# A nanobody on the helices of FliT

The starting design is a nanobody that lies across a helical face of FliT from Marinobacterium, touching it with all three CDR loops.

Target sequence: MKPIQECALRLLQSTLALVDAAKAGELSSIDSIQQQRQHLIAELDLLSHQPDDEETLLQIRRIIEQSRELENQASSLLQQQRDEANRTLSKLKVSKKARKAYGEF

Starting nanobody: QVQLVESGGGLVQPGGSLRLSCAASGFNILIYSMAWFRQAPGKEREGVSWLEGLRSPPTYVDSVKDRFTISRHNANNTVYLQMNMLKPEDTAIYYCAASRSFSGARRPEDFQYWGQGTQVTVSS

Modelled complex:
């Protein structure tokens, strides 16, 4: 297996781990996985400076597309968790205002 | 050495057409997100069109939708922007850009590789 193919597969694997960590809400795991992903992205960039055959490049592109879809999924999961927390905080603030209004009657 | 070189700009009358080319060397455009940006005098650089993936359709800023078409030609490592029904407000320097982040690249700061630009002027 060519180094660029191996690098792309490692990026995919690390992105799968990112989705798993996002589902679990493990913030420290997310930071570590993102650092590994950034290193793999930089390596993939360098390896892509070498000529390669079209079939290899198409395979790499498909793996990159899968990784992009997974990254979007992980980001969506984390945003949903943030939005739910914000709605909970907003409900608590509204309830607090309502209690204060009634108590001042 | 990574390089993007735009060509195909020029002076054209309103309603005319131009085809811009972005020839890449030193890397394979197939595995990067590619985009066209433009900058009119006194304005900030704005995105025009994006090629983000094999399965995702190209996207466009609303002002050029249905007039401009971005495409990729892998055999010559080149991205094209076909510009039809050109208007005076399309007058700008057009830049080709590539992003190594491979996802979510929309704003200029998301792109690491840039061409020098090609001037497009739409005037009577």
């Amino acid at each position: 297996m060519k180094p660029i193919q191996e690098c792309a597969l490692r990026l995919l694997q690390s992105t799968l781990a990112l989705v798993d960590a996002a589902k679990a809400g493990e913030l420290s795991s997310i930071d570590s996985i993102q650092q590994q992903r950034q290193h793999l992205i930089a390596e993939l960039d360098l390896l892509s400076h070498q000529p390669d055959d079209e079939e290899t490049l198409l395979q790499i592109r498909r793996i990159i597309e899968q990784s992009r879809e997974l990254e979007n999924q992980a980001s969506s999961l984390l945003q949903q968790q943030r939005d739910e927390a914000n709605r909970t905080l907003s409900k608590l603030k509204v309830s607090k205002k309502a209690r204060k209004a009634y108590g001042e009657f | 050495q990574v390089q993007l070189v735009e060509s195909g700009g020029g002076l054209v009358q309103p309603g005319g057409s131009l085809r811009l080319s972005c020839a890449a060397s030193g890397f394979n455009i197939l595995i990067y997100s590619m985009a066209w940006f433009r900058q009119a005098p006194g304005k900030e650089r704005e995105g025009v069109s994006w090629l983000e993936g094999l399965r995702s359709p190209p996207t466009y800023v609303d002002s050029v939708k249905d007039r401009f078409t971005i495409s990729r030609h892998n055999a010559n490592n080149t991205v094209y922007l076909q510009m039809n029904m050109l208007k005076p407000e399309d007058t700008a320097i057009y830049y080709c850009a590539a992003s190594r982040s491979f996802s979510g690249a929309r704003r200029p700061e998301d792109f690491q590789y840039w061409g020098q630009g090609t001037q497009v002027t739409v005037s009577s």

Residues are numbered sequentially along each chain, with no antibody numbering scheme. Every structure here is computed, and every gain, loss or tie is an estimate rather than a measurement.

In CDR1, Asn28, Leu30 and Ile31 gather around the target's Leu57, while Tyr32 hydrogen bonds to its Asp45 and Ser48. CDR2 faces the target's Arg61, Glu65 and Arg68. In CDR3, Phe102 rests on the target's Ile41, Leu44 and Ile64, and Arg100 and Tyr113 meet its Asp45. Each mutant edits the nanobody and is compared with the parent sequence, the best design up to that point.

## The edges of the interface

Leu54Ile, in CDR2, is predicted to leave the stability of the complex about the same. Isoleucine still packs on the target's Arg61 and keeps the backbone hydrogen bond to Glu65, though it no longer packs against that glutamate. The exact shape of this side chain seems to matter little, and the parent sequence stays.

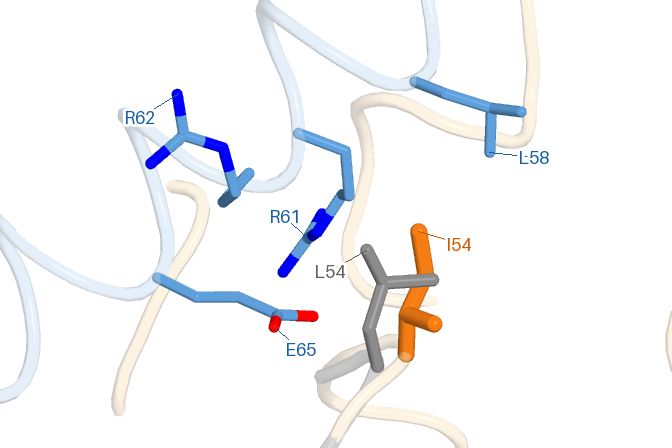
Leu54Ile beside the target's Arg61 and Glu65, with the old side chain in gray, the new one in orange and target residues in blue. Here and below, any dashes link polar atoms that lie close in one sampled model; the text follows the consensus of the predictions, so the two can differ.

Asn28Tyr, in CDR1, is predicted to destabilize the complex greatly. Asparagine packs on the target's Leu57, but the mutant has no reliable pose from which to read new contacts. A large ring may simply not fit here.

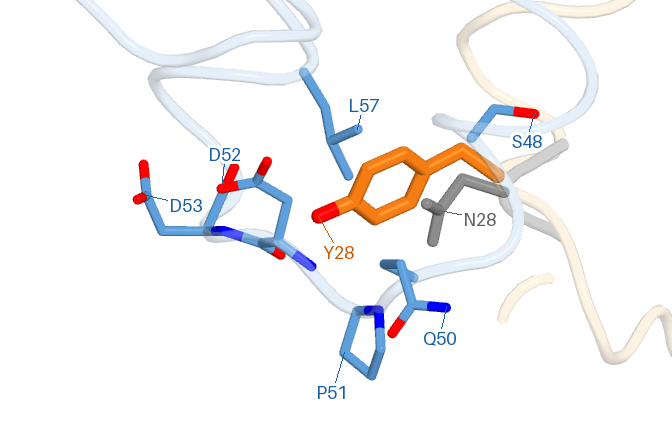
Asn28Tyr overlaid on the parent's pose, near the target's Ser48, Pro51 and Leu57.

Tyr113Pro, at the end of CDR3, is also predicted to be strongly destabilizing. Tyrosine packs on the target's Asp45 and hydrogen bonds to it, and the mutant cannot be placed with confidence. Proline has no hydroxyl to offer and could also distort the loop.

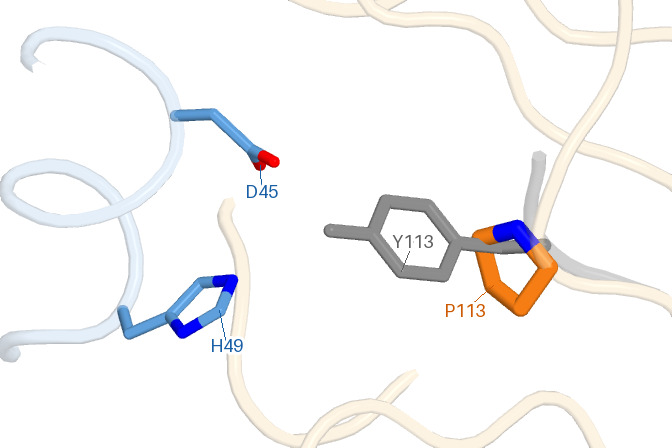
Tyr113Pro overlaid on the parent's pose, with the target's Asp45 and His49.

## CDR1 and its neighbors

Phe27Asn + Leu30Met, both in CDR1, is predicted to destabilize the complex severely. Phe27 only grazes the target's Ser48 and His49, while Leu30 packs on its Leu57 and Leu58. No dependable pose emerges. The phenylalanine may support the loop's shape, but either edit could be responsible.

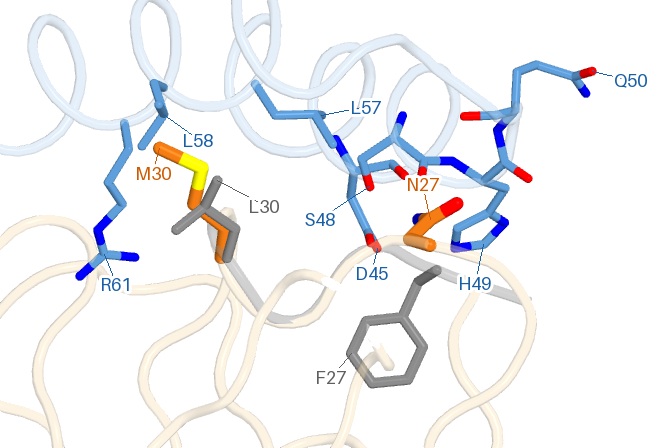
Phe27Asn + Leu30Met overlaid on the parent's pose, near the target's Ser48, His49, Leu57 and Leu58.

With Leu30Phe + Arg100Lys, the prediction is a less stable complex. The pair alters both the CDR1 packing on the target's two leucines and the CDR3 salt bridge to its Asp45. Lysine keeps the charge and phenylalanine is still hydrophobic, yet the pose becomes uncertain, and their effects cannot be separated.

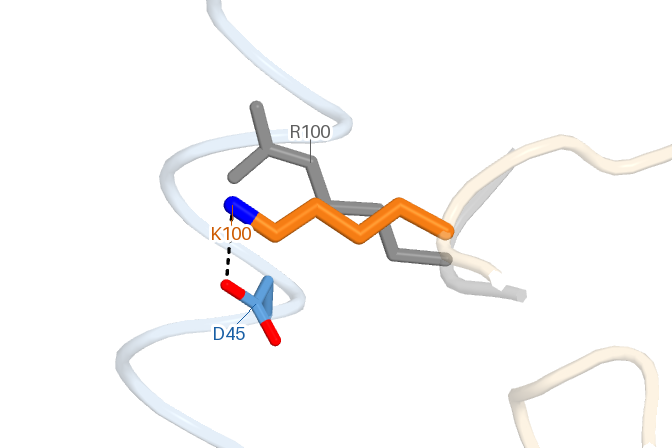
The Arg100Lys edit beside the target's Asp45.

Gly26Gln makes no appreciable difference to predicted stability. Both residues just brush the target's His49, so this CDR1 position appears to have spare room but little to grip. The edit is not kept.

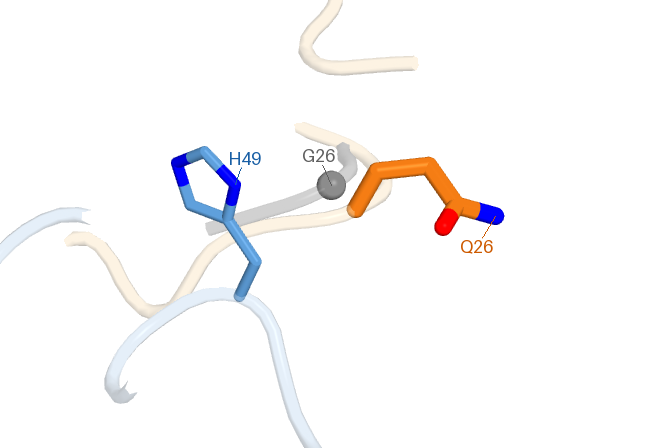
Gly26Gln next to the target's His49.

Gly53Leu, in CDR2, is predicted to destabilize the complex sharply. This glycine also makes only faint contact, with the target's Arg61 and Glu65, but its replacement leaves no trustworthy pose. Leucine may crowd the helix, or the loop may need glycine's flexibility.

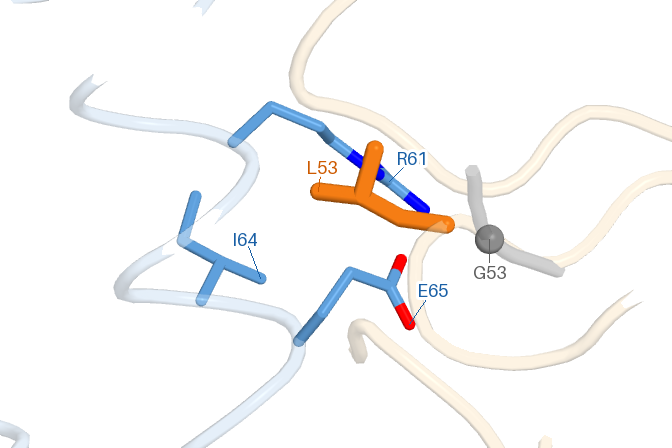
Gly53Leu overlaid on the parent's pose, facing the target's Arg61, Ile64 and Glu65.

Ile31Phe, back in CDR1, is predicted to destabilize the complex. Isoleucine nestles against the target's Ser48, Leu57 and Ile60, and its backbone hydrogen bonds to Arg61. The mutant's placement is unclear, perhaps because the ring is too bulky for that space. The starting design remains the parent sequence.

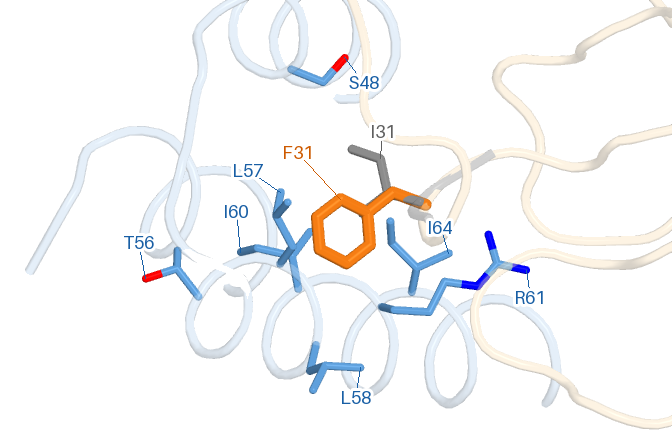
Ile31Phe overlaid on the parent's pose, among the target's Ser48, Leu57, Ile60 and Arg61.

## The charged surface from Asp45 to Glu69

Leu54Glu + Arg100Thr is predicted to stabilize the complex, and it becomes the parent sequence. The nanobody's new Glu54 packs on the target's Leu58 and Arg61 and retains the backbone bond to Glu65. Thr100 still packs on the target's Asp45 but gives up the salt bridge. An acid plausibly suits the nearby target arginines, Arg61 and Arg62, although neither edit is tested alone.

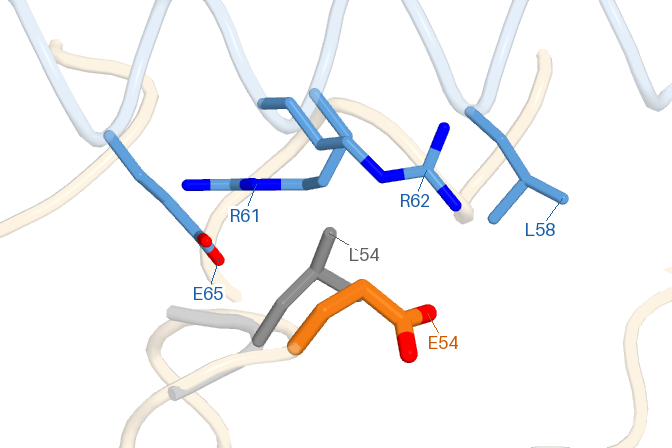
The Leu54Glu edit among the target's Leu58, Arg61, Arg62 and Glu65.

For Arg55Tyr, in CDR2, predicted stability is essentially unchanged. Arginine's salt bridge to the target's Glu69 and backbone bond to Glu65 give way to a glancing contact with Glu65. Meanwhile the nanobody's Asn28 gains hydrogen bonds to the target's Ser48 and Gln50, which may offset the loss. Arg55 stays.

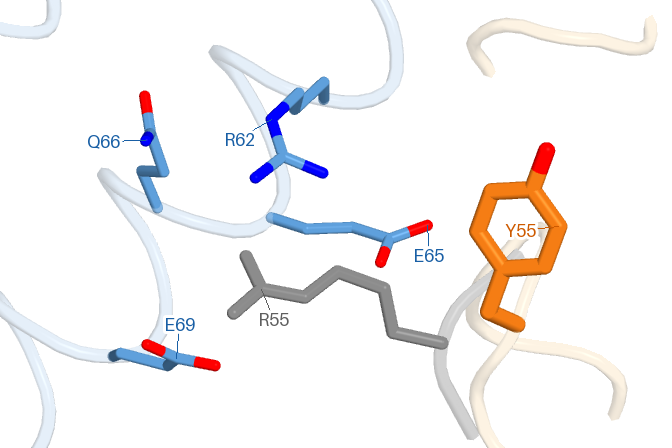
Arg55Tyr near the target's Glu65 and Glu69.

Glu52Lys + Glu54Leu is predicted to destabilize the complex greatly. In the parent sequence, both CDR2 glutamates contact the target's Arg61, whereas the mutant has no convincing pose. Removing two acids and adding a base probably suits this arginine-rich stretch poorly.

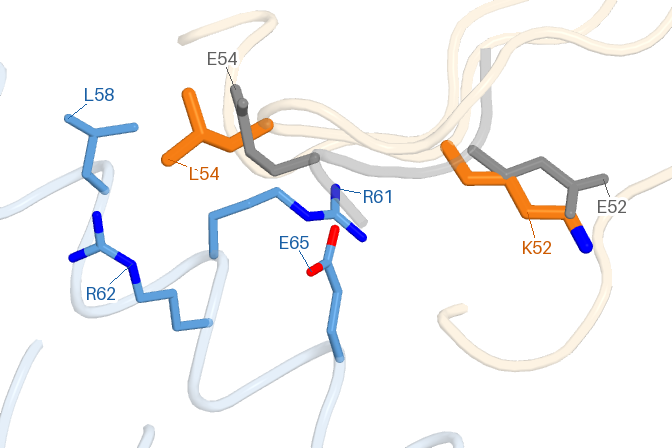
Glu52Lys + Glu54Leu overlaid on the parent's pose, with the target's Arg61, Arg62 and Glu65.

A large destabilization is likewise predicted for Phe102Tyr + Tyr113Asp, in CDR3. Phe102 packs on the target's Ile41, Leu44, Asp45 and Ile64, and Tyr113 hydrogen bonds to its Asp45 and His49. The mutant cannot be positioned reliably. A hydroxyl in a greasy patch and an acid beside an acid are both plausible causes.

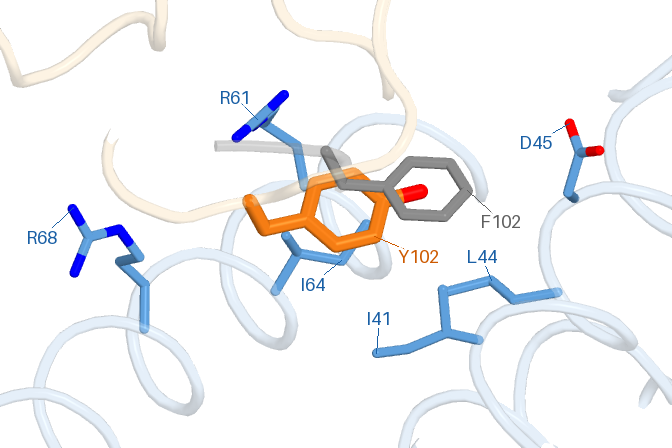
The Phe102Tyr edit overlaid on the parent's pose, against the target's Ile41, Leu44 and Ile64.

Tyr32Lys + Arg55Ser is predicted to make the complex far less stable. Lys32 forms a salt bridge with the target's Asp45, but tyrosine's hydrogen bonds to Asp45, Ser48 and Arg61 disappear, along with its packing on Ser48. Ser55 hydrogen bonds to the target's Glu65 and loses the bridge to Glu69. Since that bridge was dispensable in Arg55Tyr, suspicion leans toward position 32, though the edit is not isolated.

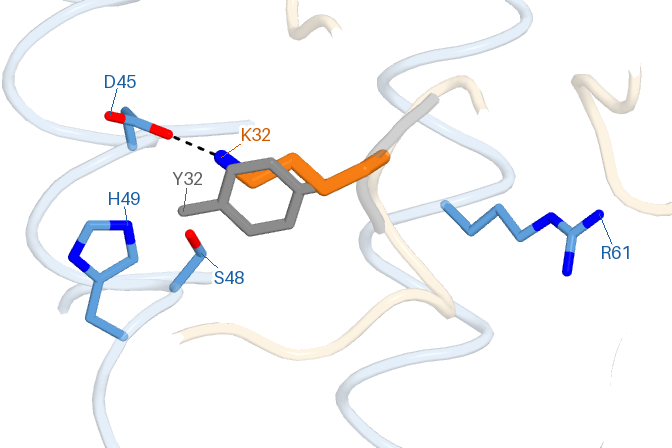
The Tyr32Lys edit beside the target's Asp45, Ser48 and Arg61.

## Around Arg68 and Ser48

Gly104Asp, in CDR3, is predicted to stabilize the complex greatly, and it joins the parent sequence. Glycine hardly reaches the target's Arg68, whereas aspartate packs against it, forms a salt bridge with it and hydrogen bonds to Asn72. The short acid appears to engage two neighboring side chains one helical turn apart. Across the interface, the nanobody's Asn28 also gains hydrogen bonds to the target's Ser48.

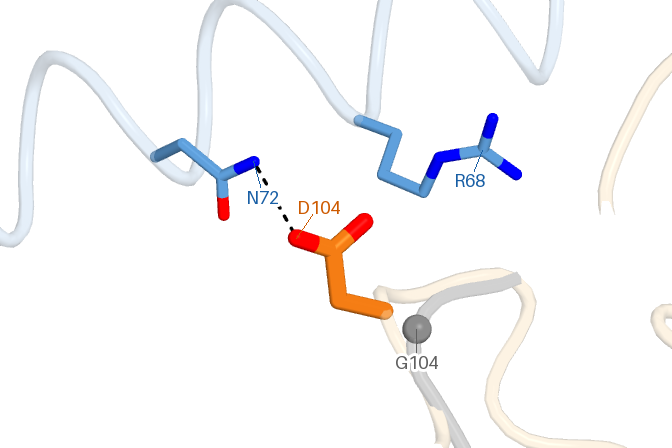
Gly104Asp with the target's Arg68 and Asn72.

Asn28Phe is predicted to destabilize the complex heavily. The ring packs on the target's Pro51 and Leu57, but the hydrogen bonds to Ser48 and Gln50 are lost, and the nanobody's distant Asp104 lets go of the target's Arg68. Together with Asn28Tyr, this suggests that an aromatic ring here disturbs how the whole nanobody sits.

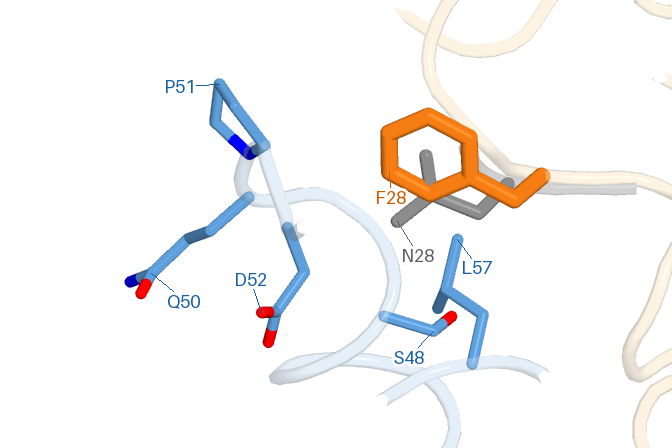
Asn28Phe near the target's Ser48, Gln50, Pro51 and Leu57.

Glu52Ala, in CDR2, yields a complex predicted to be less stable. The position's backbone bond to the target's Arg68 survives, so its direct contacts do not explain the result. Elsewhere, the nanobody's Asn28 loses backbone bonds to the target's Ser48, and framework Asn74 loses its bond to the target's Glu54.

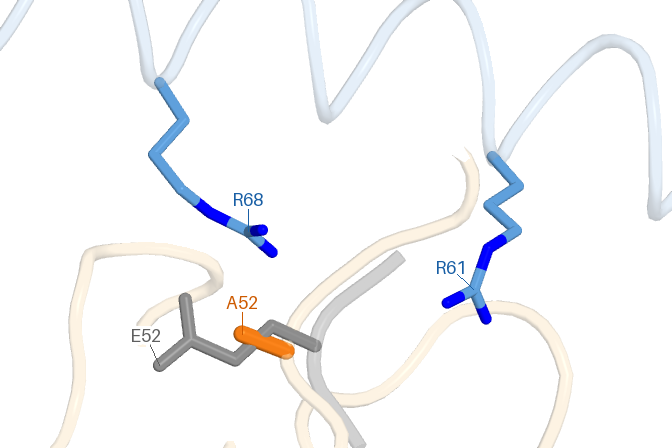
Glu52Ala near the target's Arg61 and Arg68.

Glu52Arg is predicted to destabilize the complex as well. The same backbone bond persists, while the nanobody's Ser33 gains a hydrogen bond to the target's Arg68 and its Asn28 loses one to Ser48. Both replacements remove a negative charge near the target's Arg61 and Arg68, which may be their shared cost. Glu52 is retained.

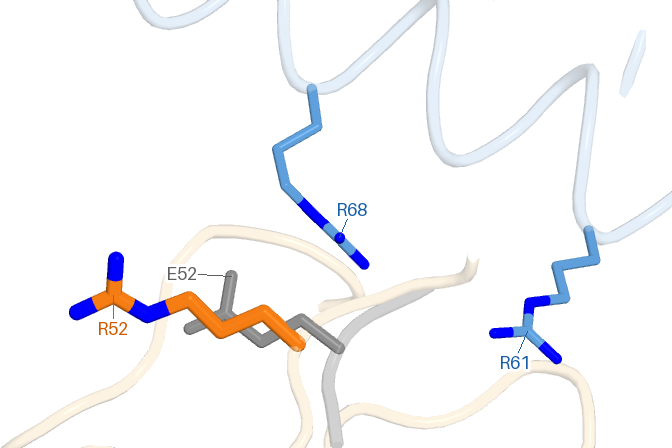
Glu52Arg near the target's Arg61 and Arg68.

## The whole interface

The best design carries Leu54Glu + Arg100Thr + Gly104Asp and is predicted to form a far more stable complex than the start. In its confidently modelled interface, the nanobody's Glu54 also makes a salt bridge with the target's Arg62.

Final nanobody: QVQLVESGGGLVQPGGSLRLSCAASGFNILIYSMAWFRQAPGKEREGVSWLEGERSPPTYVDSVKDRFTISRHNANNTVYLQMNMLKPEDTAIYYCAASTSFSDARRPEDFQYWGQGTQVTVSS

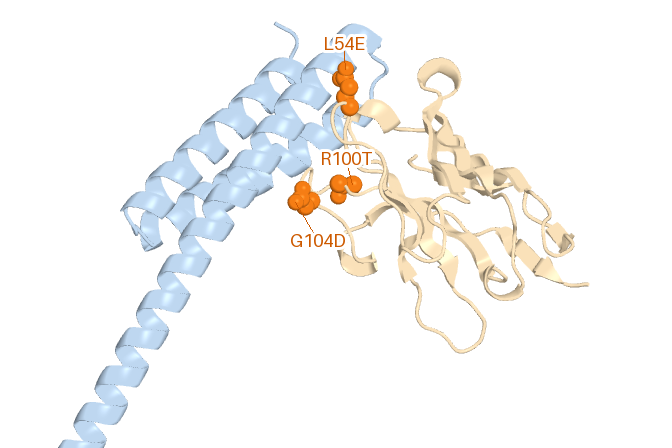
The final complex, with the target in pale blue, the nanobody in pale orange and the side chains that differ from the start as orange spheres.

The predictions favor a binder that brings acids to FliT's arginines. The clearest case is aspartate at nanobody position 104, facing the target's Arg68 and Asn72. Glutamate is preferred at 52 and, on evidence from paired edits, at 54.

The modelled hydrophobic contacts come from the nanobody's Leu30 and Ile31 around the target's Leu57, and from Phe102 on its Ile41, Leu44 and Ile64. Near the target's Asp45, Ser48 and His49, the predictions favor neutral hydrogen bonding partners: asparagine at 28 and tyrosines at 32 and 113. Several of these residues are tested only in pairs, so their individual worth is less certain. Positions 26 and 55 show some tolerance, and a salt bridge from 100 appears optional.

The predictions argue against aromatic rings at 28 and 31, a bulky replacement for Gly53, proline at 113, and giving up the acid at 52.